Biochemist: Our target is a PepSY domain-containing protein from Clostridium. The minibinder covers a strand-rich surface studded with acidic side chains, with some aromatic ones and a few lysines among them. Here are the two chains.
Target: MNNKQTPIRNIGGATEEQGKIISVDQAKEIALKHANLTSDQVTFGKSELDFDDGIQKYYIEFYYNNREHSFEIDANTGKVLANEKD
Starting binder: MSRLLRALRRLLRRPEEPPKVKGPADDLPLSVRFRAKRALRAAMREYGDDGRITALIARGNTLDIRYETRNYRLAFHITKKSVRVRRRRKQ

Backbone model:
């Protein structure tokens, strides 16, 4: 997966706004906020960027209270497309 | 029992006996694991939610699931890119 068409607009590790995807750290923060948790409360597992359903998606996994939380996040908009608690 | 198997069984109304399990399902890409859950939910809606998983086979980045209802046997082949479903009606 990549963002080859997008112009370089910014430095500092964050995704630029012009068609660039959000960073994995931004996706992790979105997942935490959705769960109403902070990073010191969880243990992150896998973080994956993949192409599915015609769009780029982050898959974020973390563990809280002996439960796995997982998220499918639109890498362009940051919208949580799905979440599961297992 | 793997986390993926537990998650899939949690979707079922009446999980019963343990299925045949091979391979490291928890090492599968998360996309494959999400796709598995969506496929099982769709099959439950279309073919019945009273079924059971009879096999869960992970190989590389792919997953095969067998799901059996009263009237159907279903086989899912799931990759990072797709789901293929084979359905057979029971006698």
């Amino acid at each position: 997966m990549n963002n080859k068409q997008t112009p370089i607009r910014n430095i500092g590790g964050a995704t630029e706004e012009q068609g660039k995807i959000i960073s994995v750290d931004q996706a992790k923060e979105i997942a935490l906020k959705h769960a109403n948790l902070t990073s010191d409360q969880v243990t992150f597992g896998k973080s994956e960027l993949d192409f599915d359903d015609g769009i780029q998606k982050y898959y974020i996994e973390f563990y809280y209270n002996n439960r796995e939380h997982s998220f499918e996040i639109d890498a362009n908009t940051g919208k949580v497309l799905a979440n599961e608690k297992d | 029992m793997s986390r993926l198997l537990r998650a899939l069984r949690r979707l079922l109304r009446r999980p019963e006996e343990p299925p045949k399990v091979k391979g490291p399902a928890d090492d599968l890409p998360l996309s494959v694991r999400f796709r598995a859950k969506r496929a099982l939910r769709a099959a439950m809606r279309e073919y019945g939610d009273d079924g059971r998983i009879t096999a869960l086979i992970a190989r590389g980045n792919t997953l095969d699931i067998r799901y059996e209802t009263r009237n159907y046997r279903l086989a899912f082949h799931i990759t990072k890119k797709s789901v293929r479903v084979r359905r057979r009606r029971k006698q």

Structural biologist: Everything we discuss, poses and rankings alike, is computed; nobody has measured binding. On the target, Asp50, Asp52, Glu61, Glu68, Glu72, Glu84 and Asp86 supply negative charge, while Tyr59 and Phe71 offer aromatic surface. The binder meets them mainly with two helices, and a loop before the second helix runs past the target's Lys46.

Biochemist: Round one is Asp26Glu/Arg38Asn, one replacement in that loop and one in helix 2. How does it compare with the starting design?

Structural biologist: It is inferior by the score, so the starting design remains the baseline. There, Arg38 forms a salt bridge with the target's Glu72, though it also sits near Lys57, and Asp26 has only marginal contact with Lys46. The variant has no pose the model trusts, so its new contacts can't be read. Neutral Asn38 cannot form that salt bridge, which may contribute, but the two changes aren't separated.

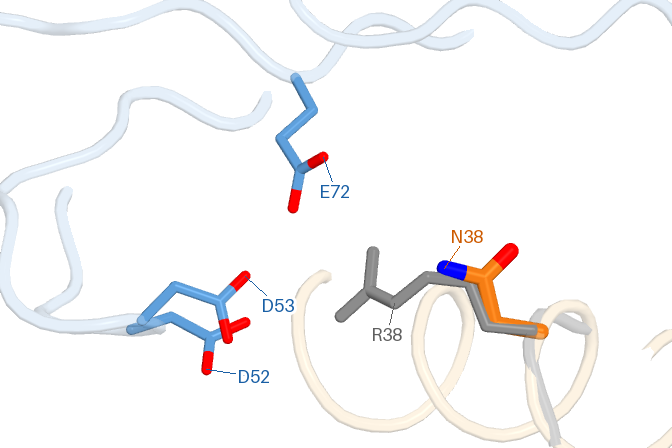
Arg38Asn laid onto the earlier design's pose, with the old side chain gray, the new one orange and target residues Asp52, Asp53 and Glu72 blue. Here and below, any dashes link polar atoms that lie close in one sampled model; the text counts only contacts that most of the models share.

Biochemist: Next, a single replacement further along helix 2: Arg41Gln.

Structural biologist: Also inferior by the score; the baseline is unchanged. Arg41 pairs with the target's Glu84 in a salt bridge. Gln is polar but uncharged, so losing that pairing is a likely reason. The variant's own pose is too uncertain to show what Gln41 does instead.

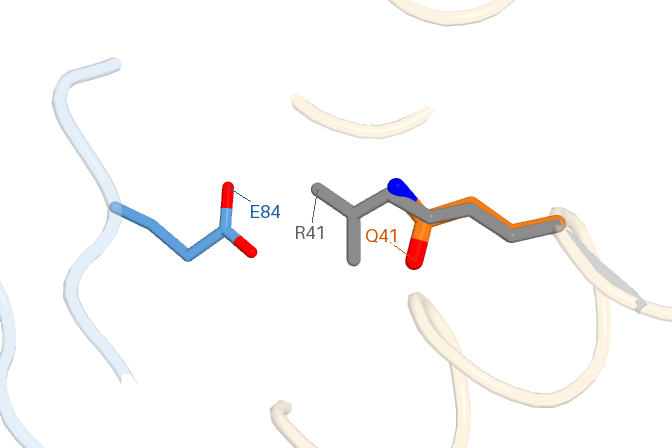
Arg41Gln laid onto the earlier design's pose, near target residue Glu84.

Biochemist: Round three removes two charges, one from each helix: Arg10Gln/Arg33Met.

Structural biologist: That pair is inferior too, and is not carried forward. Arg33 bridges to the target's Glu61 and Glu68, despite having Lys46 nearby. Arg10 lies against Asp86, with the target's Arg67 close by. Met33 can't replace the salt bridges, a plausible cost, but without a reliable pose or single variants the blame can't be divided.

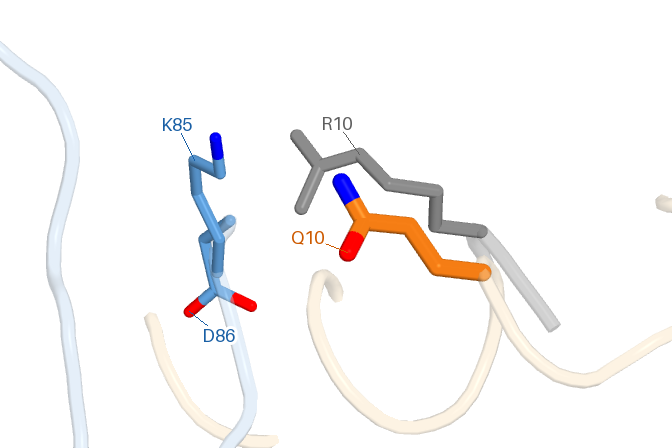
Arg10Gln in close-up, with target residues Lys85 and Asp86.

Biochemist: Now the loop again, Leu28Met. Both side chains are nonpolar, so does anything move?

Structural biologist: The design is superior by the score and becomes the baseline. Residue 28 keeps its hydrogen bond to the target's Lys46, made by the binder's backbone rather than the side chain. Asp26 gains a backbone hydrogen bond to the same lysine. That extra contact may help, though the link is only an inference.

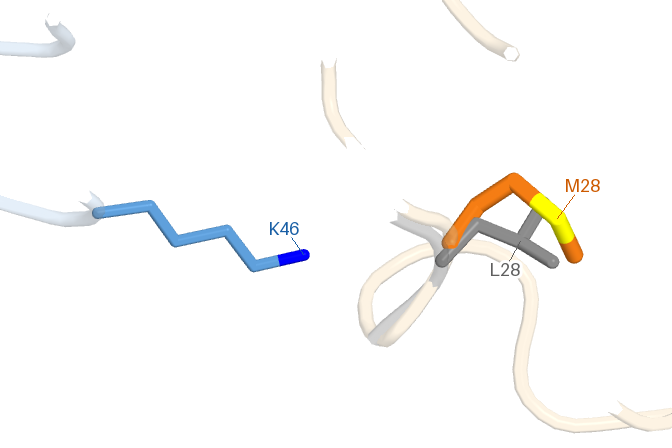
Leu28Met in close-up, with target residue Lys46.

Biochemist: On that Met28 baseline, round five puts proline at both ends of the chain: Arg3Pro/Lys80Pro.

Structural biologist: Far inferior by the score, so Met28 stays in place without them. Lys80 has a salt bridge with the target's Asp50, whereas Arg3 has only slight contact with Tyr63 and Glu68. Proline carries no side-chain charge, so the Asp50 pairing must go. How much each proline costs is unknown, and the variant's pose can't be trusted.

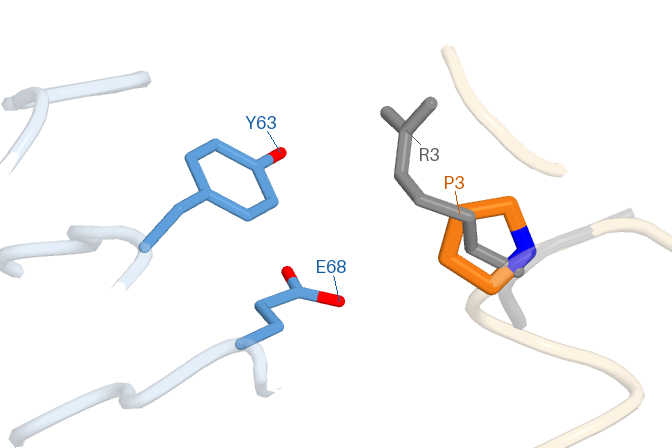
Arg3Pro laid onto the earlier design's pose, near target residues Tyr63 and Glu68.

Biochemist: And Ser31Val alone, in helix 2?

Structural biologist: Inferior by the score; the baseline keeps Ser31. The serine hydrogen-bonds to the target's Asp50 and touches Tyr59. Val31 still lies against both and reaches Asp52, but its side chain can't hydrogen-bond, which probably counts against it here. Elsewhere, Ala7 loses contact with Asp86, and Phe34 with Ala82 and Glu84.

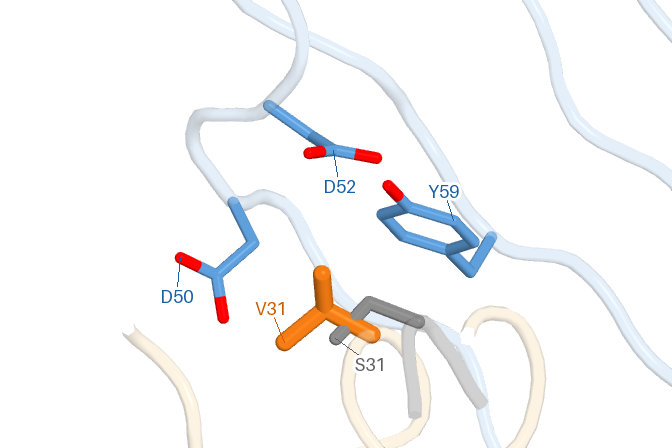
Ser31Val in close-up, with target residues Asp50, Asp52 and Tyr59.

Biochemist: Round seven joins three replacements: Asp26Glu/Met28Ala/Lys80Gln.

Structural biologist: The trio is inferior by the score and is dropped. Ala28 keeps the backbone hydrogen bond to the target's Lys46, but residue 26 loses its own. Gln80 has only faint contact with Asp50 and Asp52 where Lys80 had a salt bridge, as expected for an uncharged side chain. Arg38 also loses a salt bridge with Asp52, while Arg3 gains contact with Glu68. No single change can be blamed.

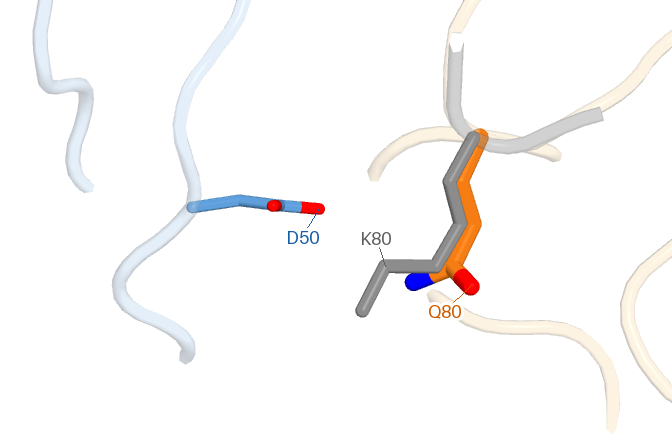
Lys80Gln in close-up, with target residue Asp50.

Biochemist: What about Arg35Leu, by itself in helix 2?

Structural biologist: Far inferior by the score, so Arg35 stays. It forms a salt bridge with the target's Asp52. Leucine is nonpolar and can't, and since this is the only change, the loss of charge is a reasonable explanation. The new pose is not reliable enough to add detail.

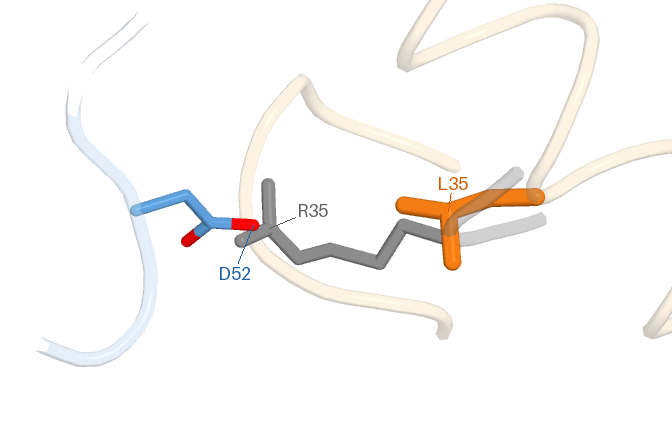
Arg35Leu in close-up, with target residue Asp52.

Biochemist: Round nine brings Val31 back in company: Arg3Lys/Ser31Val/Lys37Leu.

Structural biologist: This combination is superior by the score and becomes the baseline. Lys3 hydrogen-bonds to the target's Tyr63 and lies against Glu68. Val31 touches Asp50, Asp52 and Tyr59, as before. Leu37 stays against Glu84 but gives up salt bridges with Glu84 and Asp86. Arg6 now pairs with Asp86, which may compensate in part, and Arg10 hydrogen-bonds to the backbone of Lys85. Ala7 loses Asp86 and Leu30 loses Glu61. The gain belongs to the set; Val31 alone was inferior in an earlier background.

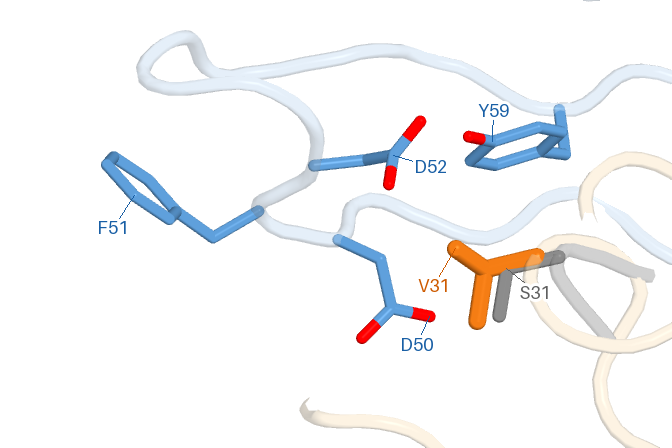
Ser31Val in close-up, with target residues Asp50, Phe51, Asp52 and Tyr59.

Biochemist: Round ten returns residue 28 to leucine and alters strand 3: Met28Leu/Asp64Asn.

Structural biologist: It is superior by the score, so both replacements are carried forward. Yet the contacts don't explain why. Leu28 keeps the backbone hydrogen bond to the target's Lys46, and residue 64 has no steady target contact before or after. The credit can't be assigned to either one.

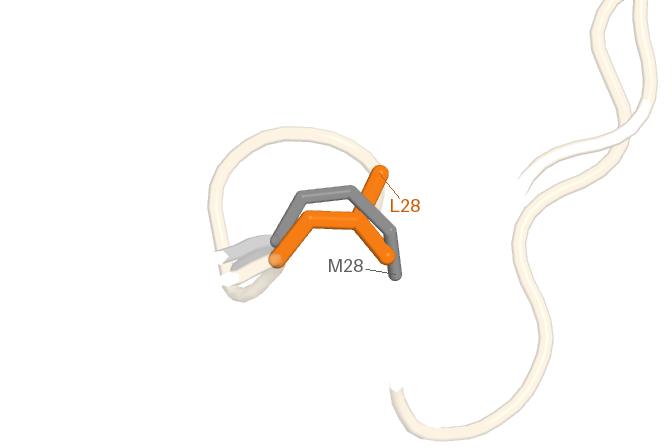
Met28Leu in close-up, where no target residue is close enough to be drawn.

Biochemist: Now Lys3Arg/Pro29Trp, in helix 1 and the loop.

Structural biologist: Far inferior by the score; Lys3 and Pro29 remain in the baseline. Lys3 currently forms salt bridges with the target's Glu61 and Glu68 and a hydrogen bond to Tyr63. Pro29 only grazes Glu48 and Asp50. Trp is much bulkier than Pro and may fit poorly, but this pair alone can't show that, and the model offers no dependable pose.

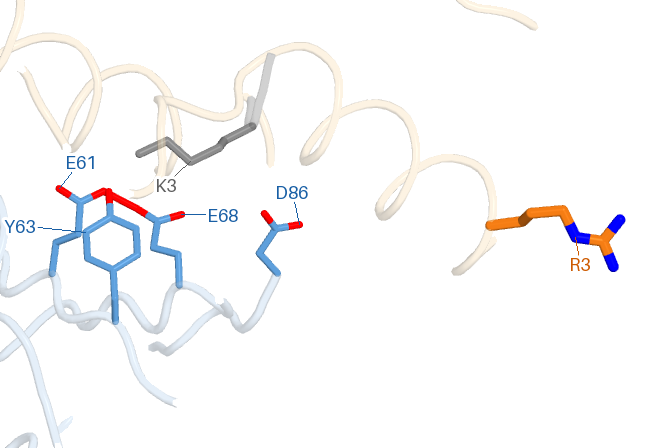
Lys3Arg laid onto the earlier design's pose, near target residues Glu61, Tyr63, Glu68 and Asp86.

Biochemist: Round twelve is Arg10Lys/Arg38Tyr, one replacement in each helix.

Structural biologist: Far inferior again, and the baseline holds. Lys10 keeps the hydrogen bond to the backbone of the target's Lys85 but loses a salt bridge with Asp86. Tyr38 hydrogen-bonds to Glu72 and lies against it, in place of Arg38's salt bridges with Asp52 and Glu72. A neutral tyrosine can't restore those, which may matter. Asp27 gains a backbone hydrogen bond to Lys46, evidently not enough to offset the losses.

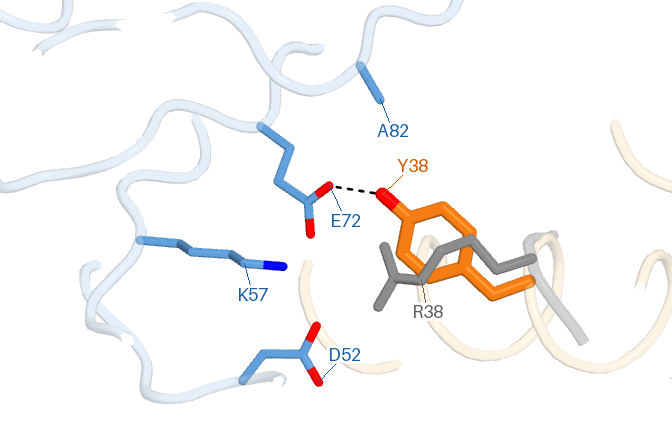
Arg38Tyr in close-up, with target residues Asp52, Lys57, Glu72 and Ala82.

Biochemist: Can we see Lys3Arg without the tryptophan?

Structural biologist: Yes, and it is level with the baseline by the score, so Lys3 is kept. Arg3 retains the salt bridges with the target's Glu61 and Glu68 but not the hydrogen bond to Tyr63. Keeping the positive charge probably explains the small effect. It also shifts suspicion for round eleven towards Trp29, or its combination with Arg3.

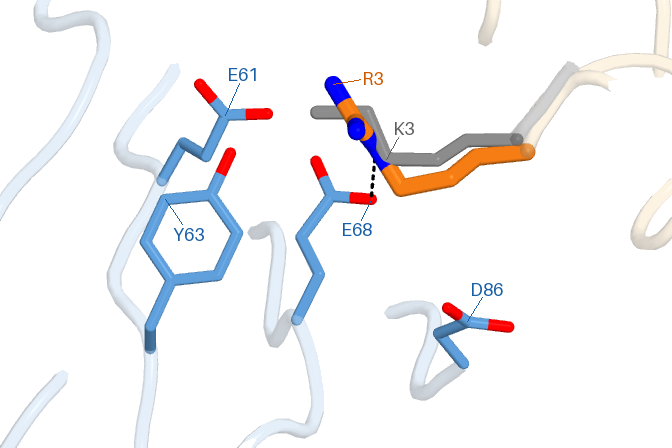
Lys3Arg in close-up, with target residues Glu61, Tyr63, Glu68 and Asp86.

Biochemist: Then Lys3Tyr/Leu30Trp/Leu37Ile, spread over both helices?

Structural biologist: Far inferior by the score; none of the three is retained. Leu30 lies against the target's Lys46, Glu48 and Tyr59, and its backbone hydrogen-bonds to Glu48. Leu37 touches Glu84. Tyr3 lacks the charge that serves Lys3, one likely cost among several possible ones. There is no trustworthy pose to separate them.

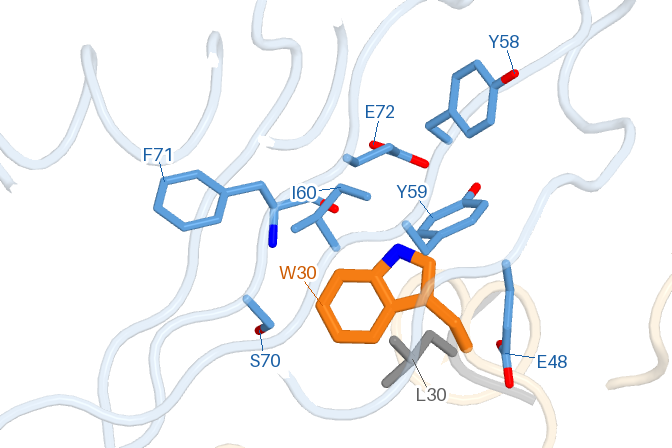
Leu30Trp laid onto the earlier design's pose, near target residues Glu48, Tyr58, Tyr59, Ile60, Ser70, Phe71 and Glu72.

Biochemist: Round fifteen is Arg35Glu/Arg38Lys, both in helix 2.

Structural biologist: That is far inferior by the score, so both arginines stay. Glu35 puts a negative charge beside the target's Asp52 and Asp53, where Arg35 had a salt bridge with Asp52. Repulsion is the likely problem. Lys38 keeps a salt bridge with Asp52 and trades Glu72 for Asp53, still with Lys57 nearby.

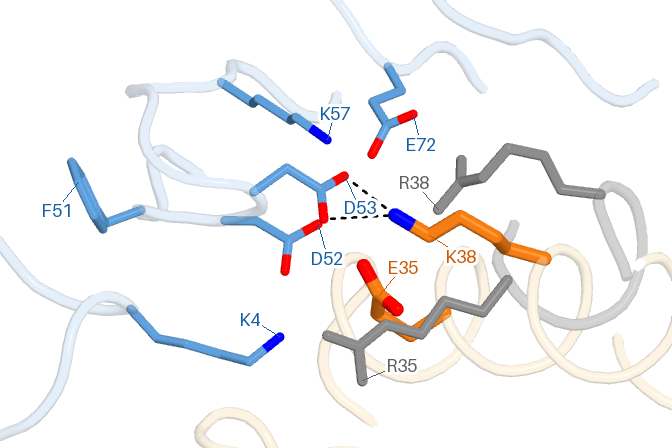
Arg35Glu and Arg38Lys in close-up, with target residues Lys4, Phe51, Asp52, Asp53, Lys57 and Glu72.

Biochemist: And Lys38 with Arg35 left alone, as Glu16Gln/Arg38Lys?

Structural biologist: Superior by the score, and this becomes the baseline. Lys38 makes the same salt bridges with the target's Asp52 and Asp53 as in the previous round, which strengthens the case against Glu35 there. Residue 16 has no steady contact in either form, and Lys3 now also lies against Asp86. Since both replacements came together, their shares of the gain are unknown.

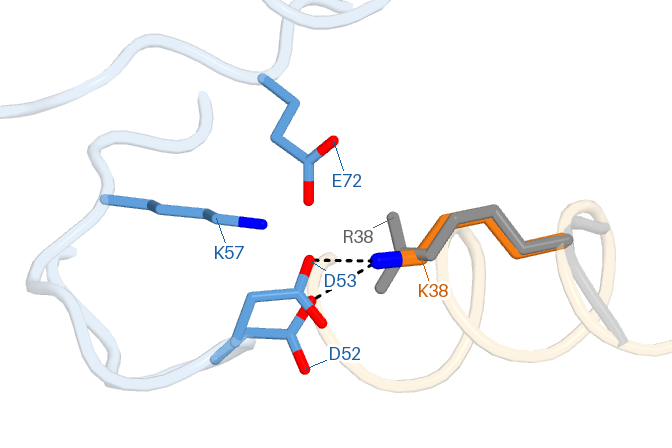
Arg38Lys in close-up, with target residues Asp52, Asp53, Lys57 and Glu72.

Biochemist: Round seventeen reshapes the nonpolar part of helix 2: Phe34Leu/Leu37Ile.

Structural biologist: Far inferior by the score; the baseline is unchanged. Phe34 lies against the target's Tyr59, Ser70, Phe71, Glu72, Ala82 and Glu84, and Leu37 against Glu84. Leucine is smaller and has no aromatic ring, so it probably fills that broad patch less well. Ile37 may contribute too, and the pose is unreliable.

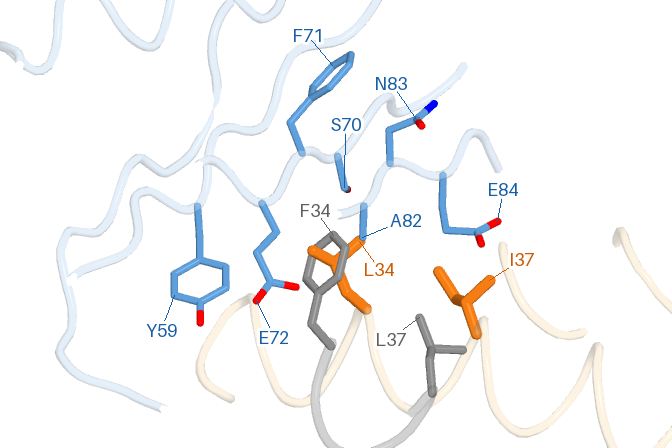
Phe34Leu and Leu37Ile in close-up, with target residues Tyr59, Ser70, Phe71, Glu72, Ala82, Asn83 and Glu84.

Biochemist: So which design finishes on top?

Structural biologist: The one from round sixteen. It is far superior to the starting design by the score, and differs from it by Arg3Lys/Glu16Gln/Ser31Val/Lys37Leu/Arg38Lys/Asp64Asn.
Best design: MSKLLRALRRLLRRPQEPPKVKGPADDLPLVVRFRALKALRAAMREYGDDGRITALIARGNTLNIRYETRNYRLAFHITKKSVRVRRRRKQ

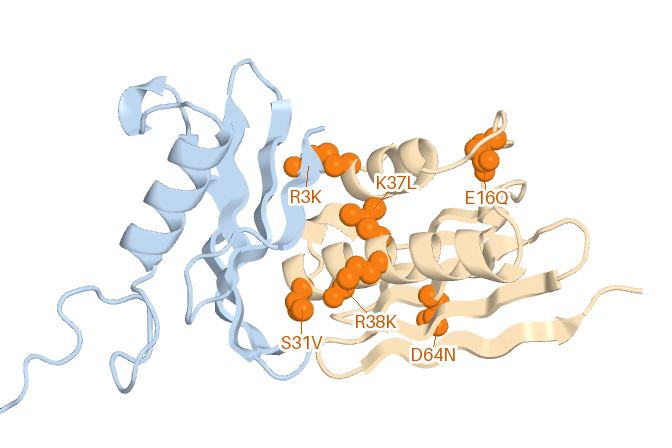
The whole final complex, with the target pale blue, the binder pale orange and the side chains that differ from the start as orange spheres.

Biochemist: What, then, does this target want from a binder?

Structural biologist: The predictions favor positive side chains facing its acidic residues. Arg35 against Asp52 and Arg41 against Glu84 have the clearest support, because single replacements there lose ground. Position 3 accepts Lys or Arg equally. Position 38 works with either in a favorable background, while its neutral replacements appear only in losing pairs. Arg33, Arg10 and Lys80 look worth keeping, though their replacements were never tested alone.

Biochemist: And the nonpolar positions?

Structural biologist: Keep Phe34 over the Tyr59 and Phe71 patch, and Leu30 beside it, remembering that their replacements also came in combinations. Leu37 belongs to a winning set, while Ile37 appears only in losing ones. Val31 depends on its surroundings: inferior alone, yet part of a superior trio. In the loop, preserve the backbone hydrogen bonds to Lys46; Leu or Met at 28 can serve. Avoid negative charge at 35, and be wary of Trp at 29 or 30 and proline at 3 or 80. The gains involving residues 16 and 64 remain unexplained by contacts, so they are no basis for a rule.